Substitutions in a minibinder designed against a hydroxyacylglutathione hydrolase C-terminal domain-containing protein from Hyphomicrobiales

Target sequence: GRLFERPAADMWHSFQKLMALPDDTKVYFGHEYTLANARFALTVDPDNAVLSERAARVEKARQANEFTIPTTIGLEKQTNPYMRVVDAGIRRHLGLETASDADVFAEIRTRKDNF

Starting binder sequence: MLAIVMYKKGGKQGISLFTDEPISERLRKLFKKLKKRLRKKGKLSDEEVIEFLEKYEKVAKEEQ

All structures and outcomes below were computed by a predictive model, and none was measured in an assay.

(1) The substitution p.Leu17Arg, in the binder's second strand, left the prediction essentially unchanged relative to the template (the best design so far, here the starting binder). Leu17 had only grazed target Phe4, and the longer, positively charged arginine found no stable partner. Elsewhere, binder Asp20 stopped packing against target Met11. Position 17 appeared to contribute little with either side chain, and the template was retained.

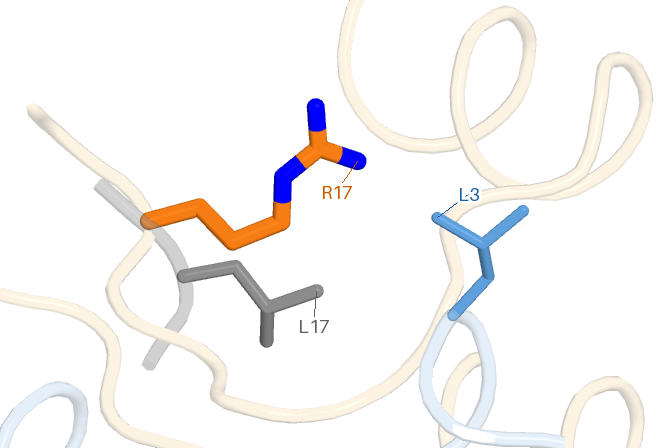
The p.Leu17Arg site with target Leu3, showing the old side chain in gray, the new one in orange and the target in blue. Dashes in these pictures mark polar contacts in a single prediction; the text goes by what most predictions agree on, which may be fewer bonds.

(2) With p.Ile23Val, in the loop after the binder's second strand, the modelled interface was about as good as the template's. Isoleucine and valine both packed against target Glu5. Valine is one carbon smaller but shares isoleucine's branching next to the backbone, and that was apparently enough to preserve the contact. The substitution was not adopted.

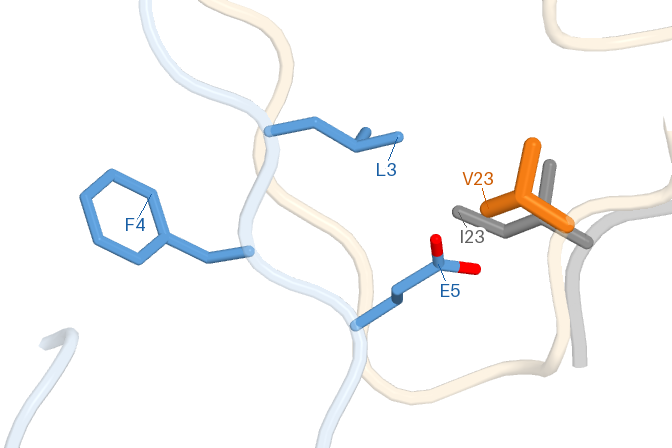
Close-up of p.Ile23Val with target Leu3, Phe4 and Glu5.

(3) Variant p.Asp20Ser, in the same binder loop, came out ahead in the prediction. Asp20 had packed against target Met11 and formed a salt bridge with target Arg109, whereas the small, neutral serine merely brushed target Arg6. The contacts did not account for the gain, since the better design had given up an ion pair. One possibility is that the salt bridge did not repay the cost of stripping water from a carboxylate beside a nonpolar residue. This variant became the template, and Ser20 was carried forward.

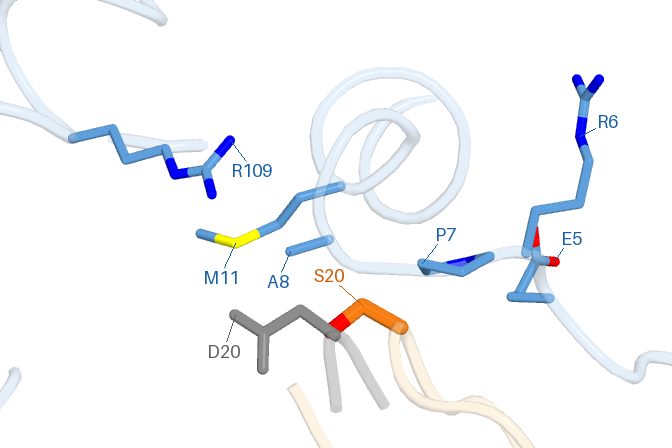
Close-up of p.Asp20Ser with target residues including Arg6, Met11 and Arg109.

(4) When p.Glu54Pro was introduced into the binder's second helix, the modelled interface deteriorated. Neither residue held a lasting contact with the target, although new packing appeared elsewhere, with binder Met6, Phe18 and Ile50 meeting target Lys26, Ser14 and Tyr28, respectively. Proline lacks the amide hydrogen needed for helical hydrogen bonding, so it may have disturbed the helix that presents binder Ile50 and Leu53 to the target. The template kept Glu54.

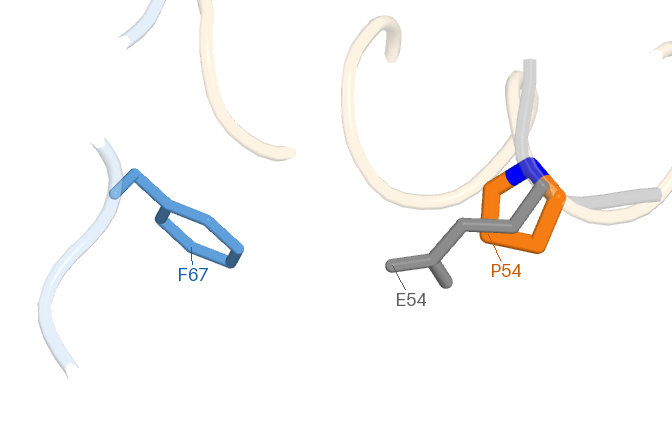
Close-up of p.Glu54Pro with target Phe67.

(5) The substitution p.Glu57Tyr, further along that helix, was expected to reduce affinity. Glu57 had made only glancing contact with target Gly30 and His31, in the loop that follows the target's strand, and the tyrosine packed against Gly30. The added contact left the decline unexplained, though a rigid aromatic ring may suit this spot less well than a flexible polar side chain. Glu57 was retained.

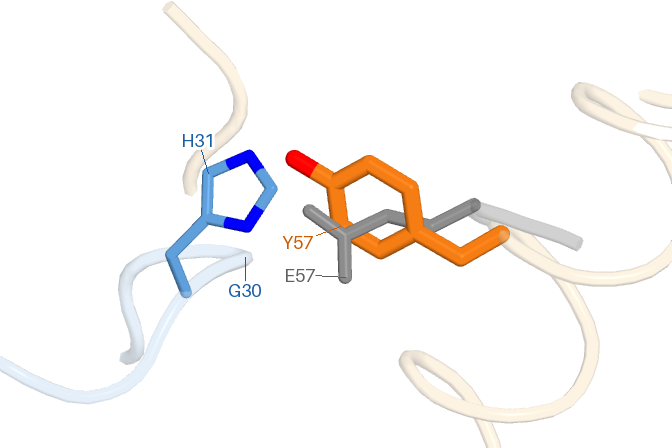
Close-up of p.Glu57Tyr with target Gly30 and His31.

(6) The loop variant p.Ile23Gly came out behind in the prediction. In the Ser20 template, Ile23 no longer touched the target consistently, and glycine did not either, but binder Phe18 lost its packing against target Lys17. Glycine has no side chain and allows far more backbone freedom, so the cost may have come from a looser binder loop. The variant was discarded.

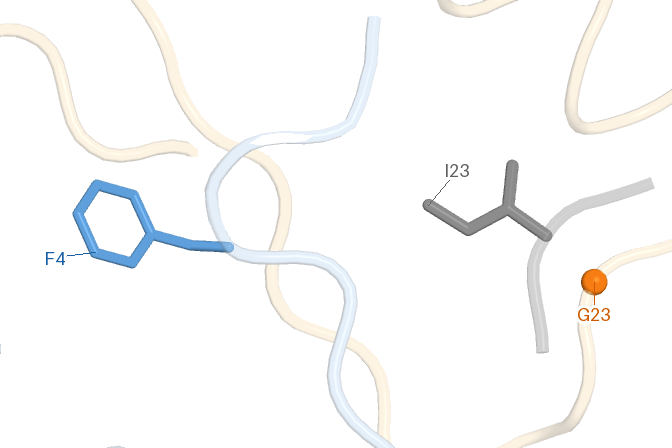
Close-up of p.Ile23Gly with target Phe4.

(7) Tested again, now alongside Ser20, p.Ile23Val made no appreciable difference to the prediction. Neither side chain engaged the target persistently. Together with the glycine result, this suggested that position 23 served mainly the binder's own structure, for which either branched aliphatic residue sufficed. Ile23 stayed in the template.

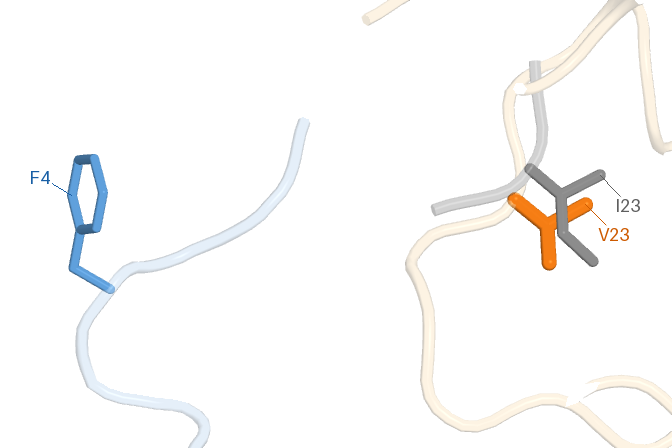
Close-up of p.Ile23Val in the Ser20 template, with target Phe4.

(8) With p.Met1Ala, at the binder's N terminus, the modelled interface deteriorated sharply. Met1 had packed against a hydrophobic patch formed by Phe15 and Leu18 of the target's helix and Phe29 of its strand. Alanine lost all three contacts and packed against target Tyr33 instead, while binder Phe18 lost its contact with target Lys17. A single methyl group presumably could not fill the space occupied by the long, flexible methionine. Despite its terminal position, Met1 thus appeared to be an anchor, and it was kept.

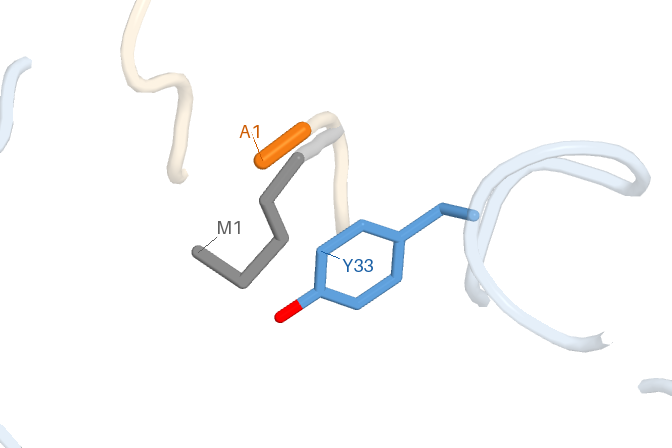
Close-up of p.Met1Ala with target Tyr33, with the old binder superimposed on the new pose.

(9) Variant p.Pro22Asn, in the loop after the binder's second strand, fell behind the template in the prediction. Neither proline nor asparagine had a stable target partner, yet packing was lost between binder Met1 and target Leu18, binder Val5 and target Leu21, and binder Phe18 and target Lys17. Proline restricts its own backbone, and releasing that restraint may have altered how the binder's strands sat against the target. The template was unchanged.

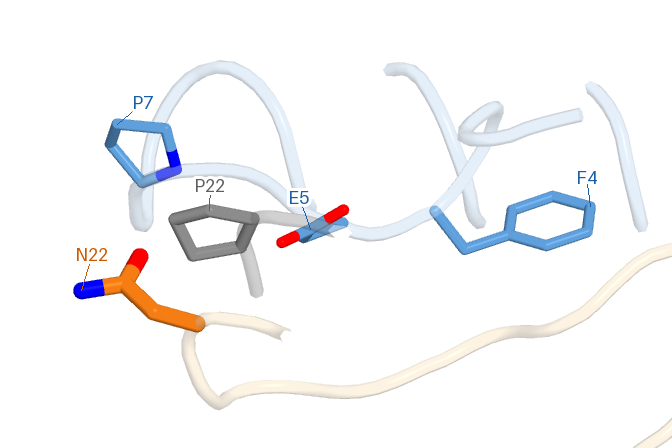
Close-up of p.Pro22Asn with target Phe4, Glu5 and Pro7.

(10) The substitution p.Ile50Met, in the binder's second helix, was expected to reduce affinity. Both residues packed against Phe67 and Ile69 in a target loop, so the difference could not be traced to a lost partner. The compact, branched isoleucine may have fitted these hydrophobic side chains more closely than methionine, which also has more flexibility to give up on binding. Ile50 was retained.

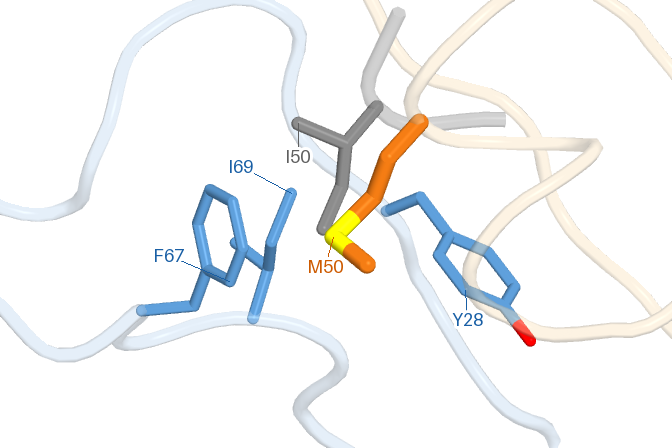
Close-up of p.Ile50Met with target Tyr28, Phe67 and Ile69.

(11) Variant p.Phe31Tyr, in the binder's first helix, finished level with the template in the prediction. The substitution added a hydroxyl group to the aromatic ring, and neither residue maintained contact with the target. The hydroxyl seemed to be tolerated without offering anything to the interface, and it was not carried forward.

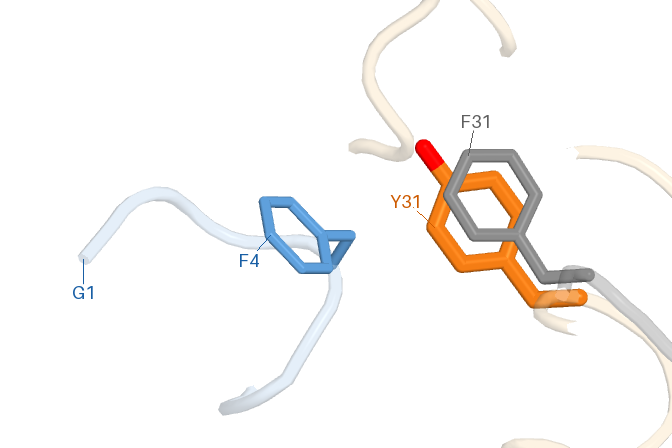
Close-up of p.Phe31Tyr with target Gly1 and Phe4.

(12) Under p.Pro22Leu, a different replacement for the binder's loop proline, the modelled interface deteriorated. Leucine packed against target Phe4, whereas proline had had no regular contact, but this hydrophobic pairing brought no net benefit. Because polar asparagine and nonpolar leucine both fared worse, the likelier common cause was the loss of proline's hold on the loop backbone. Pro22 remained.

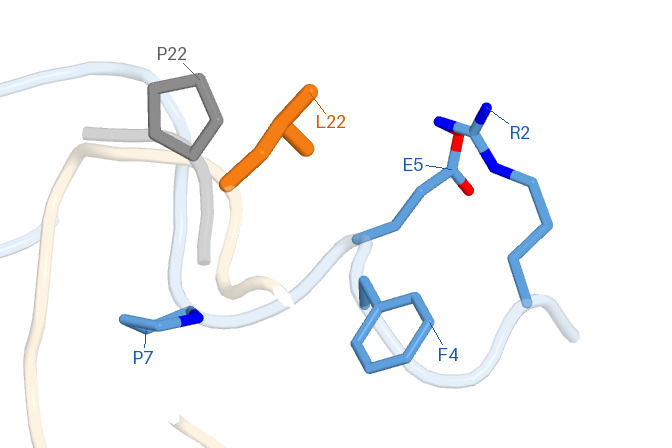
Close-up of p.Pro22Leu with target Arg2, Phe4, Glu5 and Pro7.

(13) Variant p.Leu53Val, in the binder's second helix, came out behind in the prediction. Leu53 had packed against Tyr28 on the target's strand, while the shorter valine only skimmed target Tyr28, Phe29 and Gly30. Binder Ile50 gained contact with Tyr28, but binder Met6 lost it, and binder Val5 and Phe18 no longer packed against target Leu21 and Lys17, respectively. Valine probably lacked the reach to cover the tyrosine ring, and it is also less suited to a helix than leucine. The substitution was dropped.

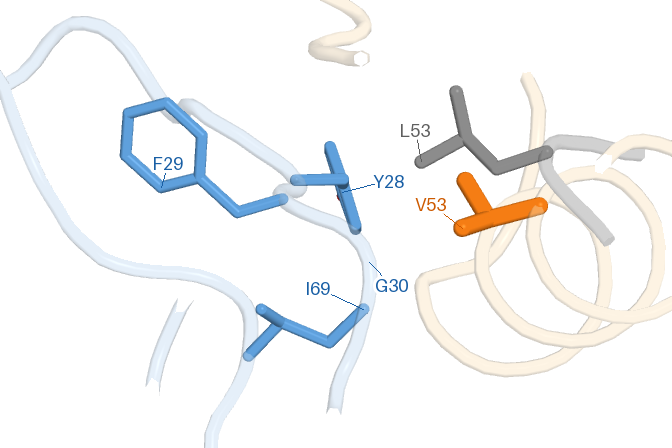
Close-up of p.Leu53Val with target Tyr28, Phe29, Gly30 and Ile69.

(14) Introducing p.Ile50Phe, a turn earlier in the helix, was expected to reduce affinity. Isoleucine had rested on target Phe67 and Ile69. Phenylalanine kept Ile69 but exchanged Phe67 for target Tyr28 and Pro70, and packing was again lost between binder Val5 and target Leu21 and between binder Phe18 and target Lys17. The bulky ring may have shifted the binder slightly. As with methionine, hydrophobicity alone was insufficient, which pointed to a preference for isoleucine's shape. The template kept Ile50.

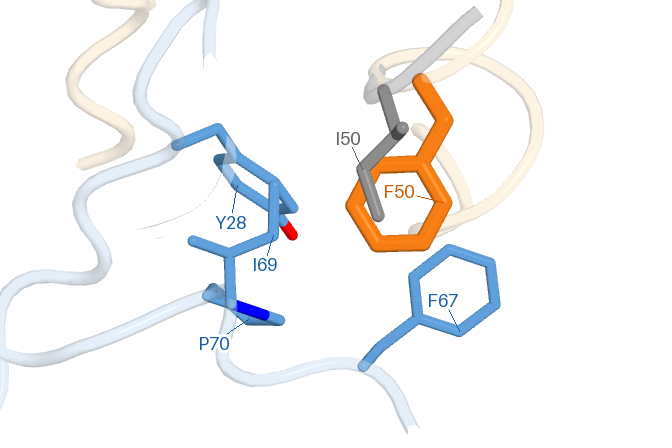
Close-up of p.Ile50Phe with target Tyr28, Phe67, Ile69 and Pro70.

(15) The N-terminal variant p.Met1Glu came out far behind in the prediction. Methionine's packing against target Phe15, Leu18 and Phe29 disappeared, and glutamate made only a marginal contact with target Met11. Binder Phe18 also lost target Lys17. Glutamate approaches methionine in length, but its charged carboxylate is costly to bury among nonpolar residues. With the alanine result, this implied that the patch required both reach and hydrophobicity. Met1 was retained.

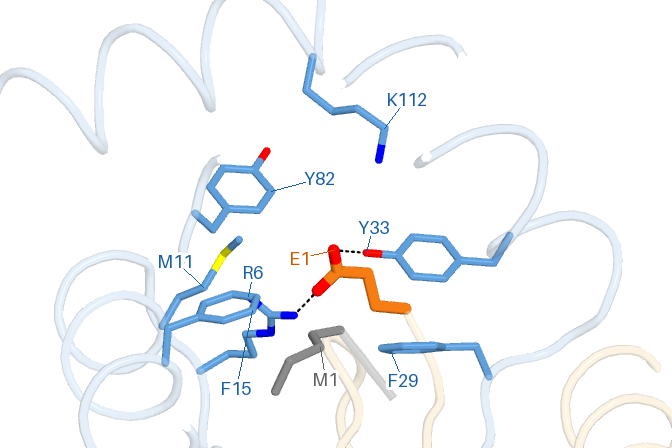
Close-up of p.Met1Glu with target residues including Met11, Phe15 and Phe29.

(16) With p.Leu53Arg, in the binder's second helix, the modelled interface deteriorated. Arginine packed against target Tyr28, as leucine had, and reached target Phe29 too, while binder Ile50 gained contact with Tyr28. However, the backbone hydrogen bond between binder Leu2 and target Gly30 was lost, as was the packing of binder Met1 against target Leu18 and of binder Met6 against Tyr28. The long, charged side chain may have crowded the junction where the binder's first strand pairs with the target's strand. Since valine had also fared worse, leucine's intermediate size and nonpolar character seemed the best match, and it stayed.

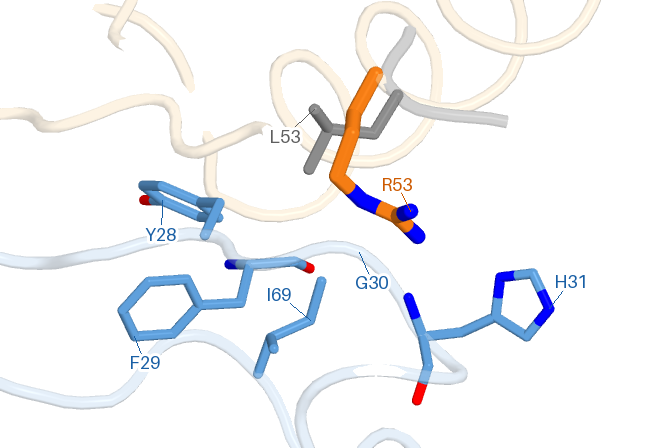
Close-up of p.Leu53Arg with target residues including Tyr28, Phe29 and Gly30.

(17) The substitution p.Phe18Ile, in the binder's second strand, was expected to enhance affinity. Phe18 had packed against Lys17 and Leu18 on the target's helix, and isoleucine kept both contacts while adding target Ser14. The smaller, branched side chain may have settled against the helix more closely than a flat ring could, and isoleucine also favors strand conformations. This variant became the template.

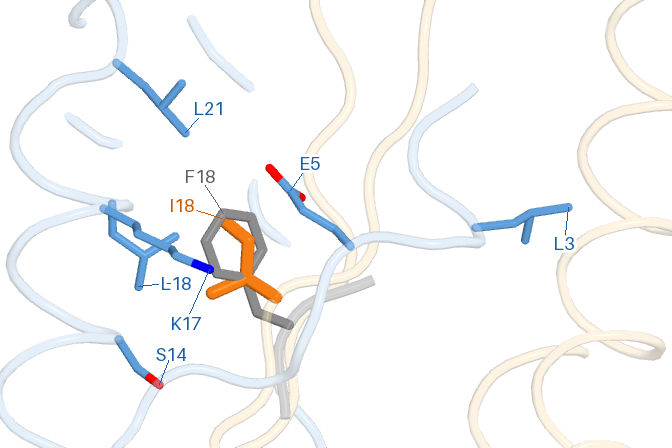
Close-up of p.Phe18Ile with target residues including Ser14, Lys17 and Leu18.

The best design overall combined p.Phe18Ile with p.Asp20Ser. It came out far ahead of the starting binder in the prediction, and its interface was modelled with confidence.

Final binder sequence: MLAIVMYKKGGKQGISLITSEPISERLRKLFKKLKKRLRKKGKLSDEEVIEFLEKYEKVAKEEQ

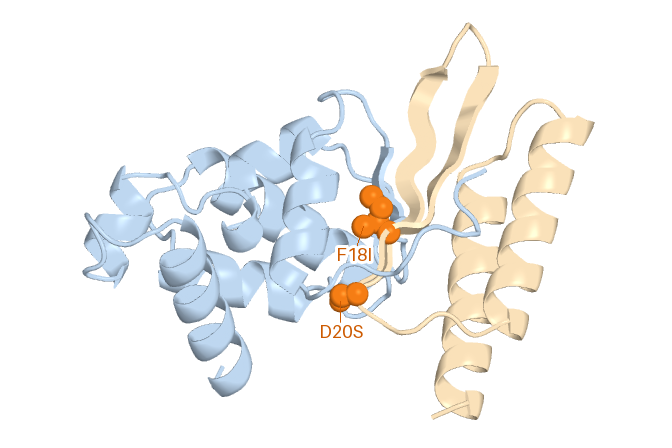
The final complex, with the target in pale blue, the binder in pale orange and the side chains that differ from the start as orange spheres.

The predictions favored a binder that paired with the target's strand and covered the hydrophobic surfaces around it. In the final model, binder Leu2, Ile4 and Met6 formed backbone hydrogen bonds with target Gly30, Tyr28 and Lys26, respectively. Binder Ala3 packed against target Phe29, and binder Val5 against target Leu21, Thr25 and Val27. Target Tyr28 was surrounded by binder Ile4, Met6, Val49 and Leu53, together with Asp46, which hydrogen-bonded to it and formed a salt bridge with target Lys26. Of these binder residues, only Leu53 was varied, so the roles of the others rested on the modelled structure alone.

Among the binder positions tested, the predictions depended most on a long, nonpolar methionine at position 1, against target Phe15, Leu18 and Phe29. They also favored isoleucine at 18 against the target's helix, isoleucine at 50 against target Phe67 and Ile69, and leucine at 53 against target Tyr28. In the binder's loop, they preferred a small, neutral serine at 20, which finally rested against target Asp10, along with proline at 22 and isoleucine or valine at 23. They disfavored a small or charged residue at 1, methionine or phenylalanine at 50, valine or arginine at 53, replacement of Pro22, glycine at 23 and proline within the second helix. Tyrosine at 57 was also disfavored, even though the retained Glu57 lay near the like charge of target Glu32. A new contact or a salt bridge did not by itself make a better predicted binder, and the fit of each side chain appeared to matter more.